The target is an ArpU-family phage transcriptional regulator from Limosilactobacillus, possibly a single domain of it.

Target sequence: MGLFPEFNEKKTIQNVRKFFNNDKKYQRICRSAWMDGIKAQVNDVTGIHGSRKGNGSEKMMIYYAECARAKRAVEKAISACSIGSQDILNWHYVKQLTVAETKLHINHHLGHTTFTDADKMACLEFAEACDRVSMEMNCNLEILPLFLDFDDDDEKAGTNQEQNGNKTGTK

Starting sequence of the 64-residue helical minibinder: SEADRIQRQALKVASWYARVGRKERDRGYLRLALQNYRALYEVAPPRRQRIVARKIAKVERLLQ

Backbone model:
Amino acid sequence: MGLFPEFNEKKTIQNVRKFFNNDKKYQRICRSAWMDGIKAQVNDVTGIHGSRKGNGSEKMMIYYAECARAKRAVEKAISACSIGSQDILNWHYVKQLTVAETKLHINHHLGHTTFTDADKMACLEFAEACDRVSMEMNCNLEILPLFLDFDDDDEKAGTNQEQNGNKTGTK
Amino acid sequence: SEADRIQRQALKVASWYARVGRKERDRGYLRLALQNYRALYEVAPPRRQRIVARKIAKVERLLQ
Repeated sequence: MGLFPEFNEKKTIQNVRKFFNNDKKYQRICRSAWMDGIKAQVNDVTGIHGSRKGNGSEKMMIYYAECARAKRAVEKAISACSIGSQDILNWHYVKQLTVAETKLHINHHLGHTTFTDADKMACLEFAEACDRVSMEMNCNLEILPLFLDFDDDDEKAGTNQEQNGNKTGTK
Repeated sequence: SEADRIQRQALKVASWYARVGRKERDRGYLRLALQNYRALYEVAPPRRQRIVARKIAKVERLLQ
């Protein structure tokens, strides 16, 4: 029987790791979210401040506020994960501890589960939770991307799908 | 375009939550899908708006 579309676990895990490790996007989001707190304090006391860039200041305030929302969404998503996954996400991905350092914090939670399997589960739980939370909060998807991946990496690559239905396309 | 790619992915994710919400009888997931369909409708081109509107109507009936 046909089922609901399943997401691609391998690509989903890759999306999460890219966000935290390869692109370091979460670090940039957090830095910009800190700027939102500073600007909110200044605006609350002084209102519009003429010593800063005029219309550029408004665009930067919007961007900083969107990053602050994205940061809150990531934090809520981590909190919605299982305790073991929260530990891996916080220590290994947010704090960037090595596998060995992370194990010092989480070994009693692993039981017979390998770190590799627990790590994959943490990424999958985060992807589901973060996509859900970011949608609940109307996050800017250009800042906080969706992590669940529905693209097929199946099929042989390297063929042109326009020509015939008999060959798989490359993309 | 990047915007089109983001919208297609957002539609797939929202539809996945709608399906999970229907199967599990989880009103929270159904409301999540509805919220995101409505957000998509605001920015989508007319062709996608038509698709999204039908999905909105379906979820609204499930939430009755």

The site on the target combines a helix bearing E128, D131, R132, M135 and E136 with loops that supply the hydrophobic residues F7, L141, L146, L148 and F150. The binder faces it with helices 1 and 2. Every structure and binding effect described here is computed, not measured. Each round modifies the parent sequence, the best design so far, and is judged against it. Substitutions always refer to the binder.

Round 1. Would you expect K23L to help this binder engage the target?

Prediction: No, engagement seems unaffected. On helix 1, lysine rests against the target's F4, whereas leucine finds no lasting partner. The binder shifts, and its Y29 loses a hydrogen bond to target E128, apparently at little cost. The parent sequence stays.

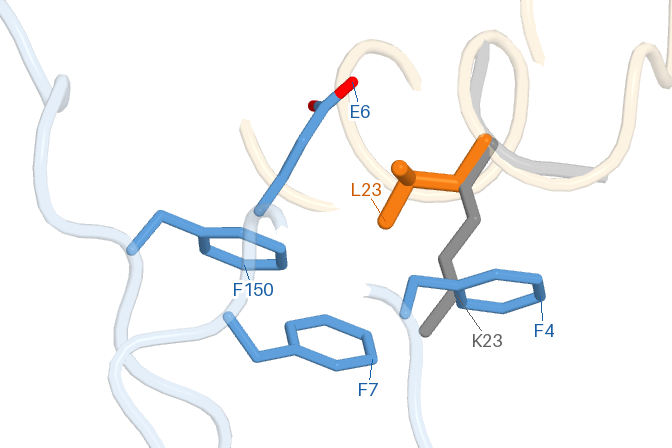
K23L is shown near target F4, E6, F7 and F150, with the old side chain gray, the new one orange and target residues blue. Dashes in these pictures mark polar contacts in a single prediction; some don't hold up in repeat predictions, and the text doesn't count them.

Round 2. Does the N36W variant enhance binding to the target?

Prediction: No, modelled binding is essentially unaltered. Tryptophan keeps this helix 2 position against target M135 and also reaches L141, while a shift brings binder V13 against target D131. The added packing yields no clear advantage and is not kept.

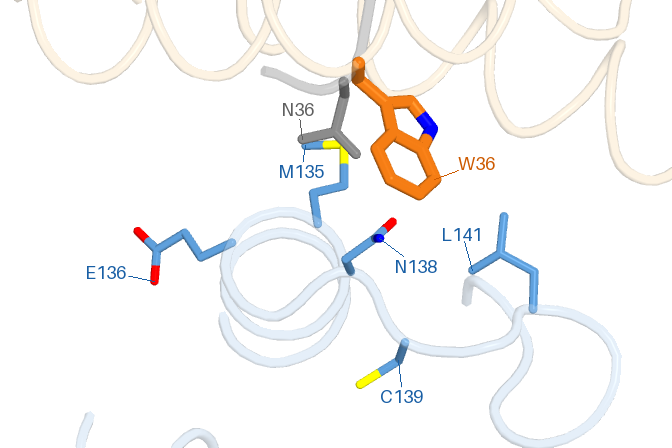
N36W is shown with target M135, N138 and L141.

Round 3. Does Y17A impair binding to the target?

Prediction: No; computed binding is left about intact. The helix 1 tyrosine hydrogen-bonds to target E128 and lies against R132, while alanine only grazes M135. The binder shifts, and its W16 leaves target F7. The contacts do not explain why these losses are tolerated. The parent sequence stays.

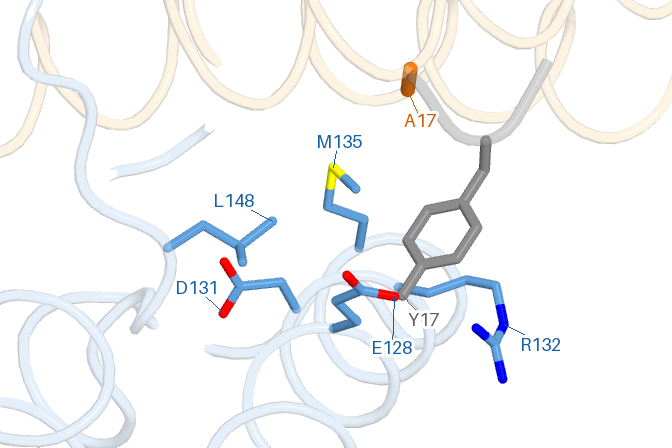
Y17A is shown with target E128, R132 and M135.

Round 4. Suppose Q35W were present. Would this become a poorer binder?

Prediction: Yes, it is expected to be a far poorer one. Glutamine on helix 2 hydrogen-bonds to the backbone of target M135. With tryptophan, the binder cannot be placed reliably, perhaps because the larger side chain fits badly so near that backbone.

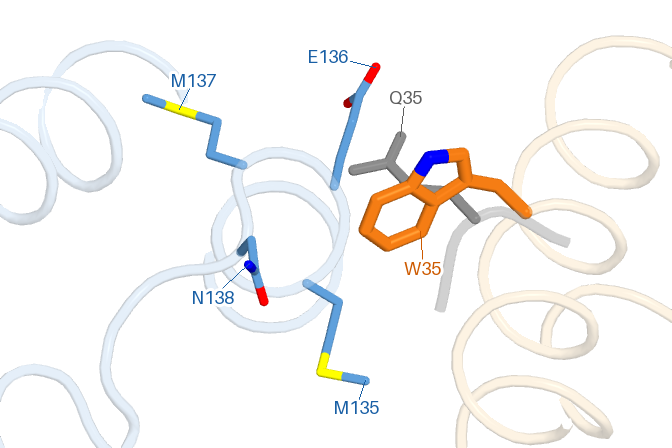
Q35W is shown with target M135, E136 and N138.

Round 5. Is Q9K predicted to strengthen or weaken binding?

Prediction: It should strengthen it greatly. Glutamine on helix 1 touches target L146 and hydrogen-bonds to the backbone of L148. Lysine keeps both interactions and adds a bond to the L146 backbone, plausibly because its long, flexible chain delivers an ammonium group to the loop's carbonyl oxygens. Binder V20 also gains contact with target F4. Q9K joins the parent sequence.

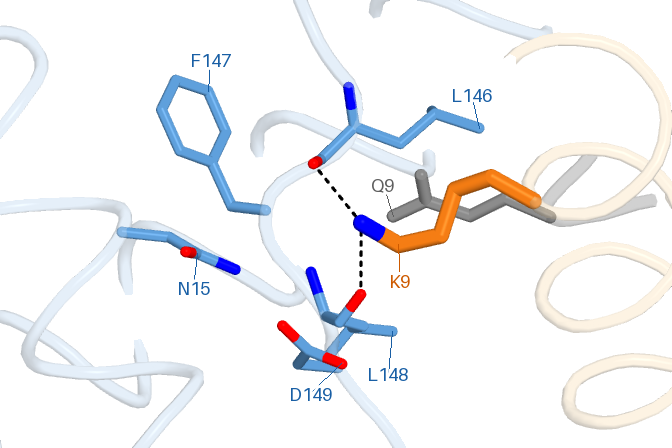
Q9K is shown with target N15, L146 and L148.

Round 6. Would you expect W16Y to help the binder engage the target?

Prediction: No, it should hinder engagement. Tyrosine retains this helix 1 position's contacts with target F7, L148 and F150 but loses E128. The binder shifts, and its V20 leaves target F4. Tryptophan's broader ring system probably covers this patch better.

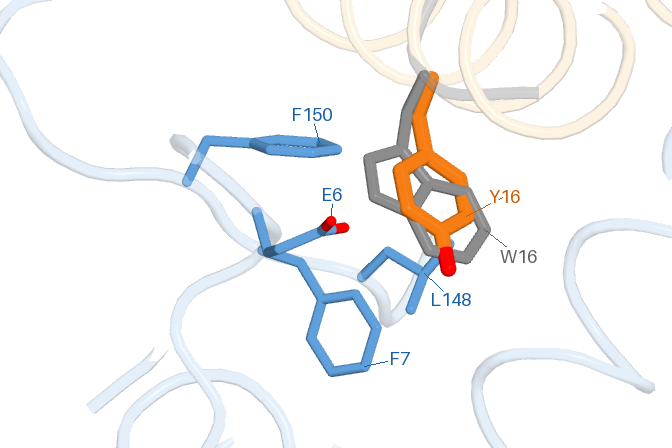
W16Y is shown with target F7, L148 and F150.

Round 7. Does the V20F variant enhance binding?

Prediction: No, it sharply reduces predicted binding. Valine on helix 1 sits against target F4, while phenylalanine meets L3 instead. The ring may be awkward beside the target's N-terminal segment, though this exchange alone hardly explains so large a drop.

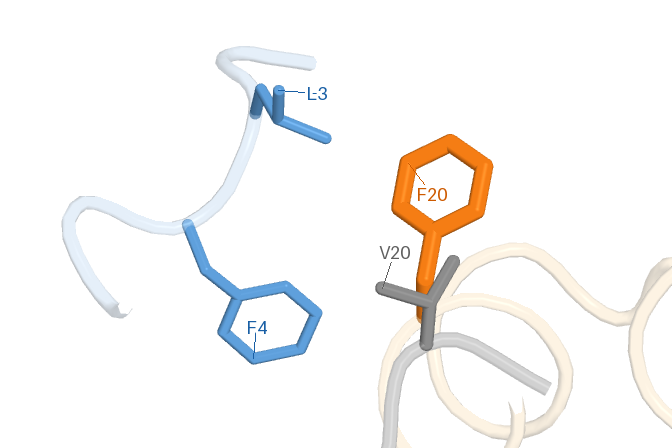
V20F is shown with target L3 and F4.

Round 8. Does A10D impair binding?

Prediction: Yes, modelled binding is severely impaired. Alanine on helix 1 lies at the edge of contact with target M135, L141 and L146, and the aspartate variant has no dependable bound arrangement. A likely cause is the cost of burying a charge among nonpolar side chains.

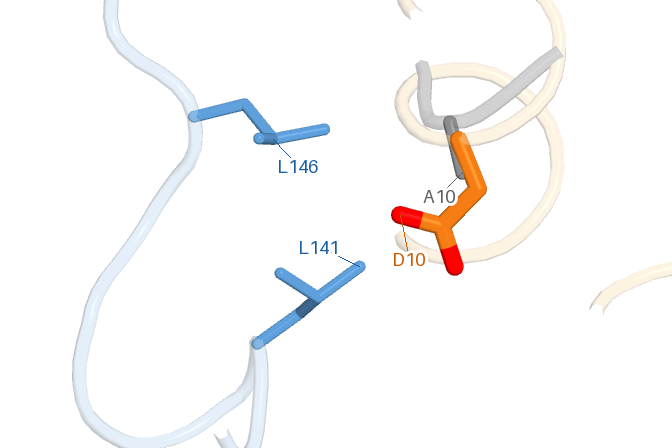
A10D is overlaid on the parent's pose beside target L141 and L146.

Round 9. Suppose L32K were present. Would this become a poorer binder?

Prediction: Yes, it should be a much poorer one. Leucine on helix 2 nestles against target R132, M135 and E136. Lysine forms a salt bridge with target E128, but gives up M135 and E136 and brings positive charge close to R132. Repulsion and lost packing probably outweigh the bridge, even though binder Y17 and A39 gain contacts with target E128 and M135, respectively.

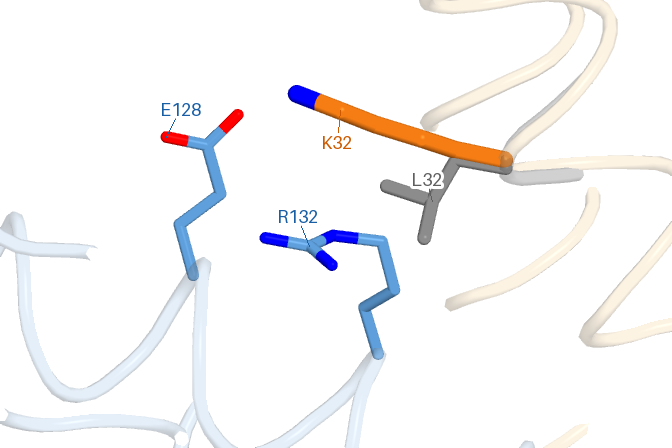
L32K is shown with target E128 and R132.

Round 10. Is Y17Q predicted to strengthen or weaken binding?

Prediction: It is expected to weaken it. In this parent, tyrosine bonds to the backbone of target E128 and R132 and leans on R132 and M135. Glutamine only brushes D131, R132 and M135. Lost ring packing may matter, but alanine was tolerated before Q9K, so any need for a ring seems to depend on context.

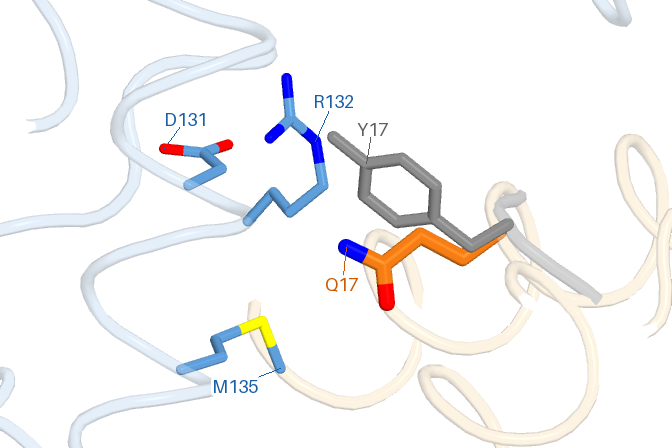
Y17Q is shown with target D131, R132 and M135.

Round 11. Would you expect Q35R to help the binder engage the target?

Prediction: No, it should hinder engagement. Arginine keeps the bond to the target's M135 backbone and adds a backbone bond and packing at E136, while binder Y17 gains contact with target E128. These gains do not explain the decline. As with tryptophan, extra size may be unwelcome here.

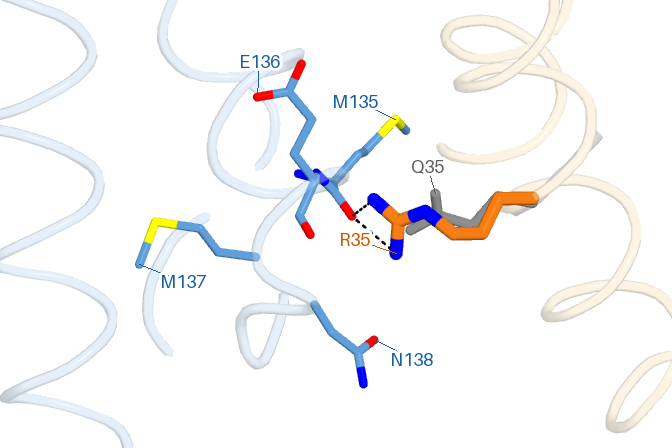
Q35R is shown with target M135, E136 and N138.

Round 12. Does the A39R+V52I variant enhance binding?

Prediction: Yes, it enhances computed binding. Where alanine on helix 2 had no stable partner, arginine hydrogen-bonds to the backbone of target M135 and lies against N138. Position 52, on helix 3, makes no lasting target contact with either side chain. Arginine's reach offers a possible explanation, but neither substitution is tested alone. Both enter the parent sequence.

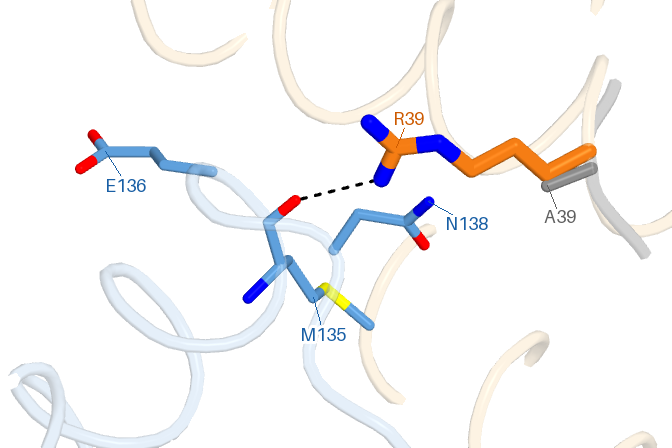
A39R is shown with target M135, E136 and N138.

Round 13. Does V13M impair binding?

Prediction: Yes, predicted binding is badly impaired. Valine on helix 1 is surrounded by target D131, M135, L146, L148 and F150. Methionine touches the same residues, but its binder neighbours suffer: K9 loses its bond to the target's L148 backbone, W16 its packing against E128, and Y17 its bond to the E128 backbone. The longer chain may wedge the interface apart, despite a new hydrogen bond from binder R39 to target N138.

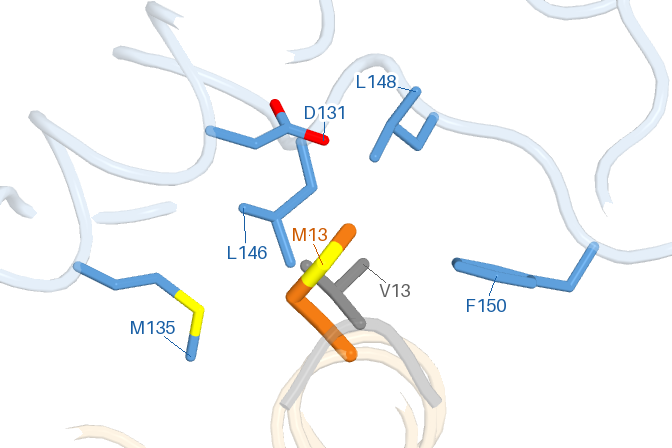
V13M is shown with target D131, M135, L146, L148 and F150.

Round 14. Suppose V13F were present. Would this become a poorer binder?

Prediction: Yes, a far poorer one is expected. Valine occupies the largely hydrophobic pocket around target M135 and L148, but phenylalanine gives no trustworthy model of the complex. Together with methionine, this suggests a tight limit on size.

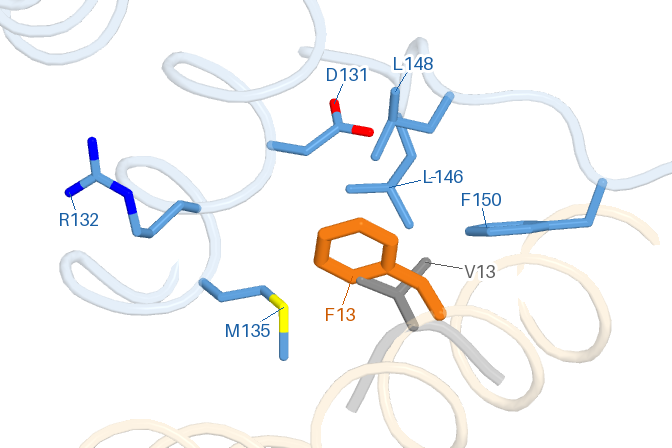
V13F is shown with target M135, L146, L148 and F150.

Round 15. Is K12W predicted to strengthen or weaken binding?

Prediction: Neither; predicted binding stays about the same. Both side chains reach from helix 1 to target F150, and tryptophan also touches E155. Lysine's hydrocarbon stem may already provide enough packing, and it stays in the parent sequence.

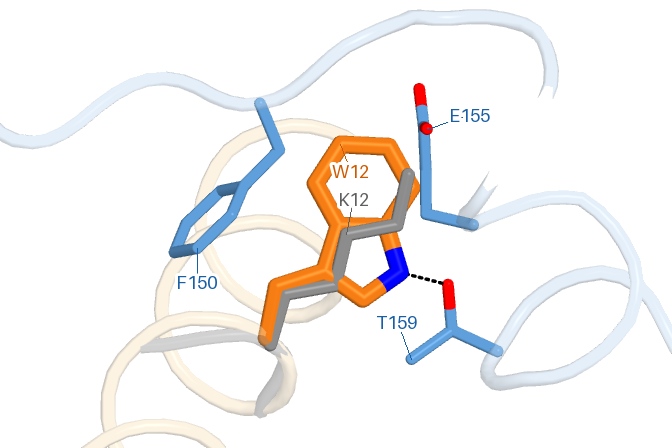
K12W is shown with target F150, E155 and T159.

Round 16. Would you expect R19Y+R39A to help the binder engage the target?

Prediction: No, the pair should hinder engagement. On helix 1, R19 merely skims target E6, whereas tyrosine contacts E6, F7, L148 and F150 and hydrogen-bonds to E128. On helix 2, alanine gives up arginine's hold on the target's M135 backbone and N138. The binder also docks differently, and the decline cannot be assigned to either substitution alone.

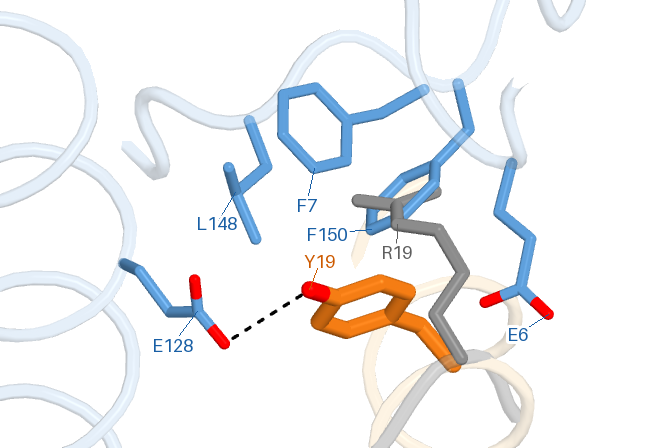
R19Y is shown with target E6, F7, E128, L148 and F150.

Round 17. Does the K23S variant enhance binding?

Prediction: No, modelled binding is about the same. Neither the parent's lysine nor serine holds a persistent target contact. As with leucine earlier, this suggests that position 23 contributes little. The parent sequence stays.

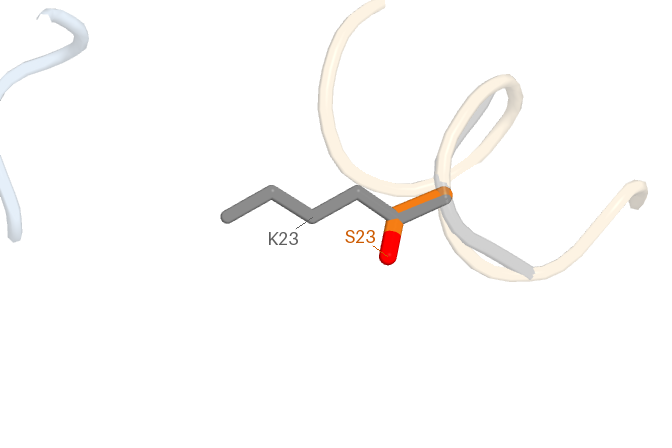
K23S is shown with no target residue near enough to draw.

Round 18. Does Y17F impair binding?

Prediction: No, it improves predicted binding. Tyrosine hydrogen-bonds to target E128 and the R132 backbone and touches E128, D131, R132 and L148. Phenylalanine forms no hydrogen bonds and settles against D131, R132 and M135. Without a hydroxyl to satisfy, the ring may pack more comfortably on a surface that alanine and glutamine scarcely reach. Y17F joins the parent sequence.

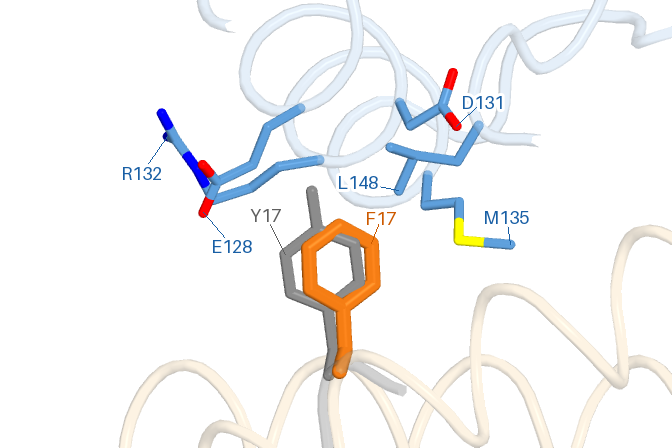
Y17F is shown with target E128, D131, R132 and M135.

Round 19. Suppose K12R+F17S were present. Would this become a poorer binder?

Prediction: Yes, it should be a much poorer one. Arginine keeps lysine's packing against target F150 and salt bridge to D152, and adds a bridge to D153. Serine loses the ring's contacts with target D131 and R132 and hardly reaches M135. Binder V13 also parts from target D131, L148 and F150. Loosened central packing may be responsible, although the two substitutions are not separated.

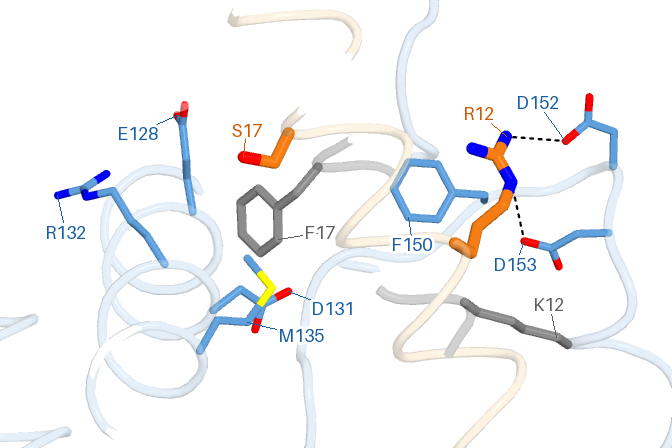
K12R+F17S is shown with target R132, M135, F150, D152 and D153.

The best design overall carries Q9K+Y17F+A39R+V52I. It is predicted to bind far better than the starting design, and its interface is modelled with confidence.

Final sequence: SEADRIQRKALKVASWFARVGRKERDRGYLRLALQNYRRLYEVAPPRRQRIIARKIAKVERLLQ

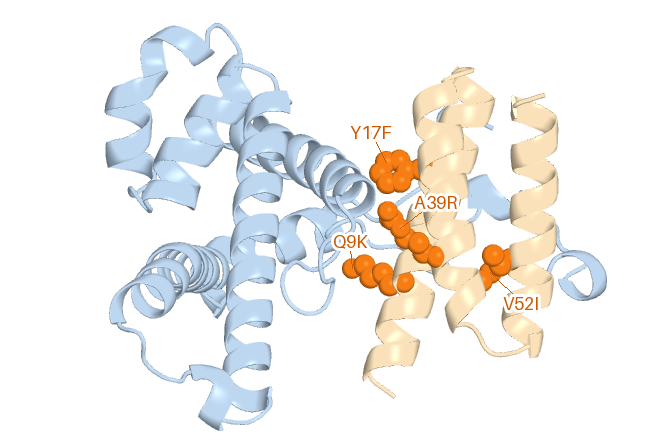
The final complex is shown with the target pale blue, the binder pale orange and the Q9K+Y17F+A39R+V52I side chains as orange spheres.

For this target, the predictions favor a closely fitted hydrophobic centre. On the binder, that means compact valine at 13, broad tryptophan at 16 against target F7, L148 and F150, and phenylalanine at 17 and leucine at 32 against target R132 and M135.

Around that centre, they favor long hydrogen-bond donors that reach the target's backbone: lysine at 9 for L146 and L148, and arginine at 39 for M135, although its gain is seen only alongside V52I. Binder I6, K12, Y29 and N36 complete the interface. Positions 12 and 36 tolerate tryptophan, and 23 tolerates leucine or serine, without clear benefit.

The predictions argue against extra bulk at 13, 20 or 35, a smaller ring at 16, glutamine at 17, and charges such as aspartate at 10 or lysine at 32. Added contacts alone are a poor guide, since several variants gain hydrogen bonds or salt bridges and are still predicted to bind less well.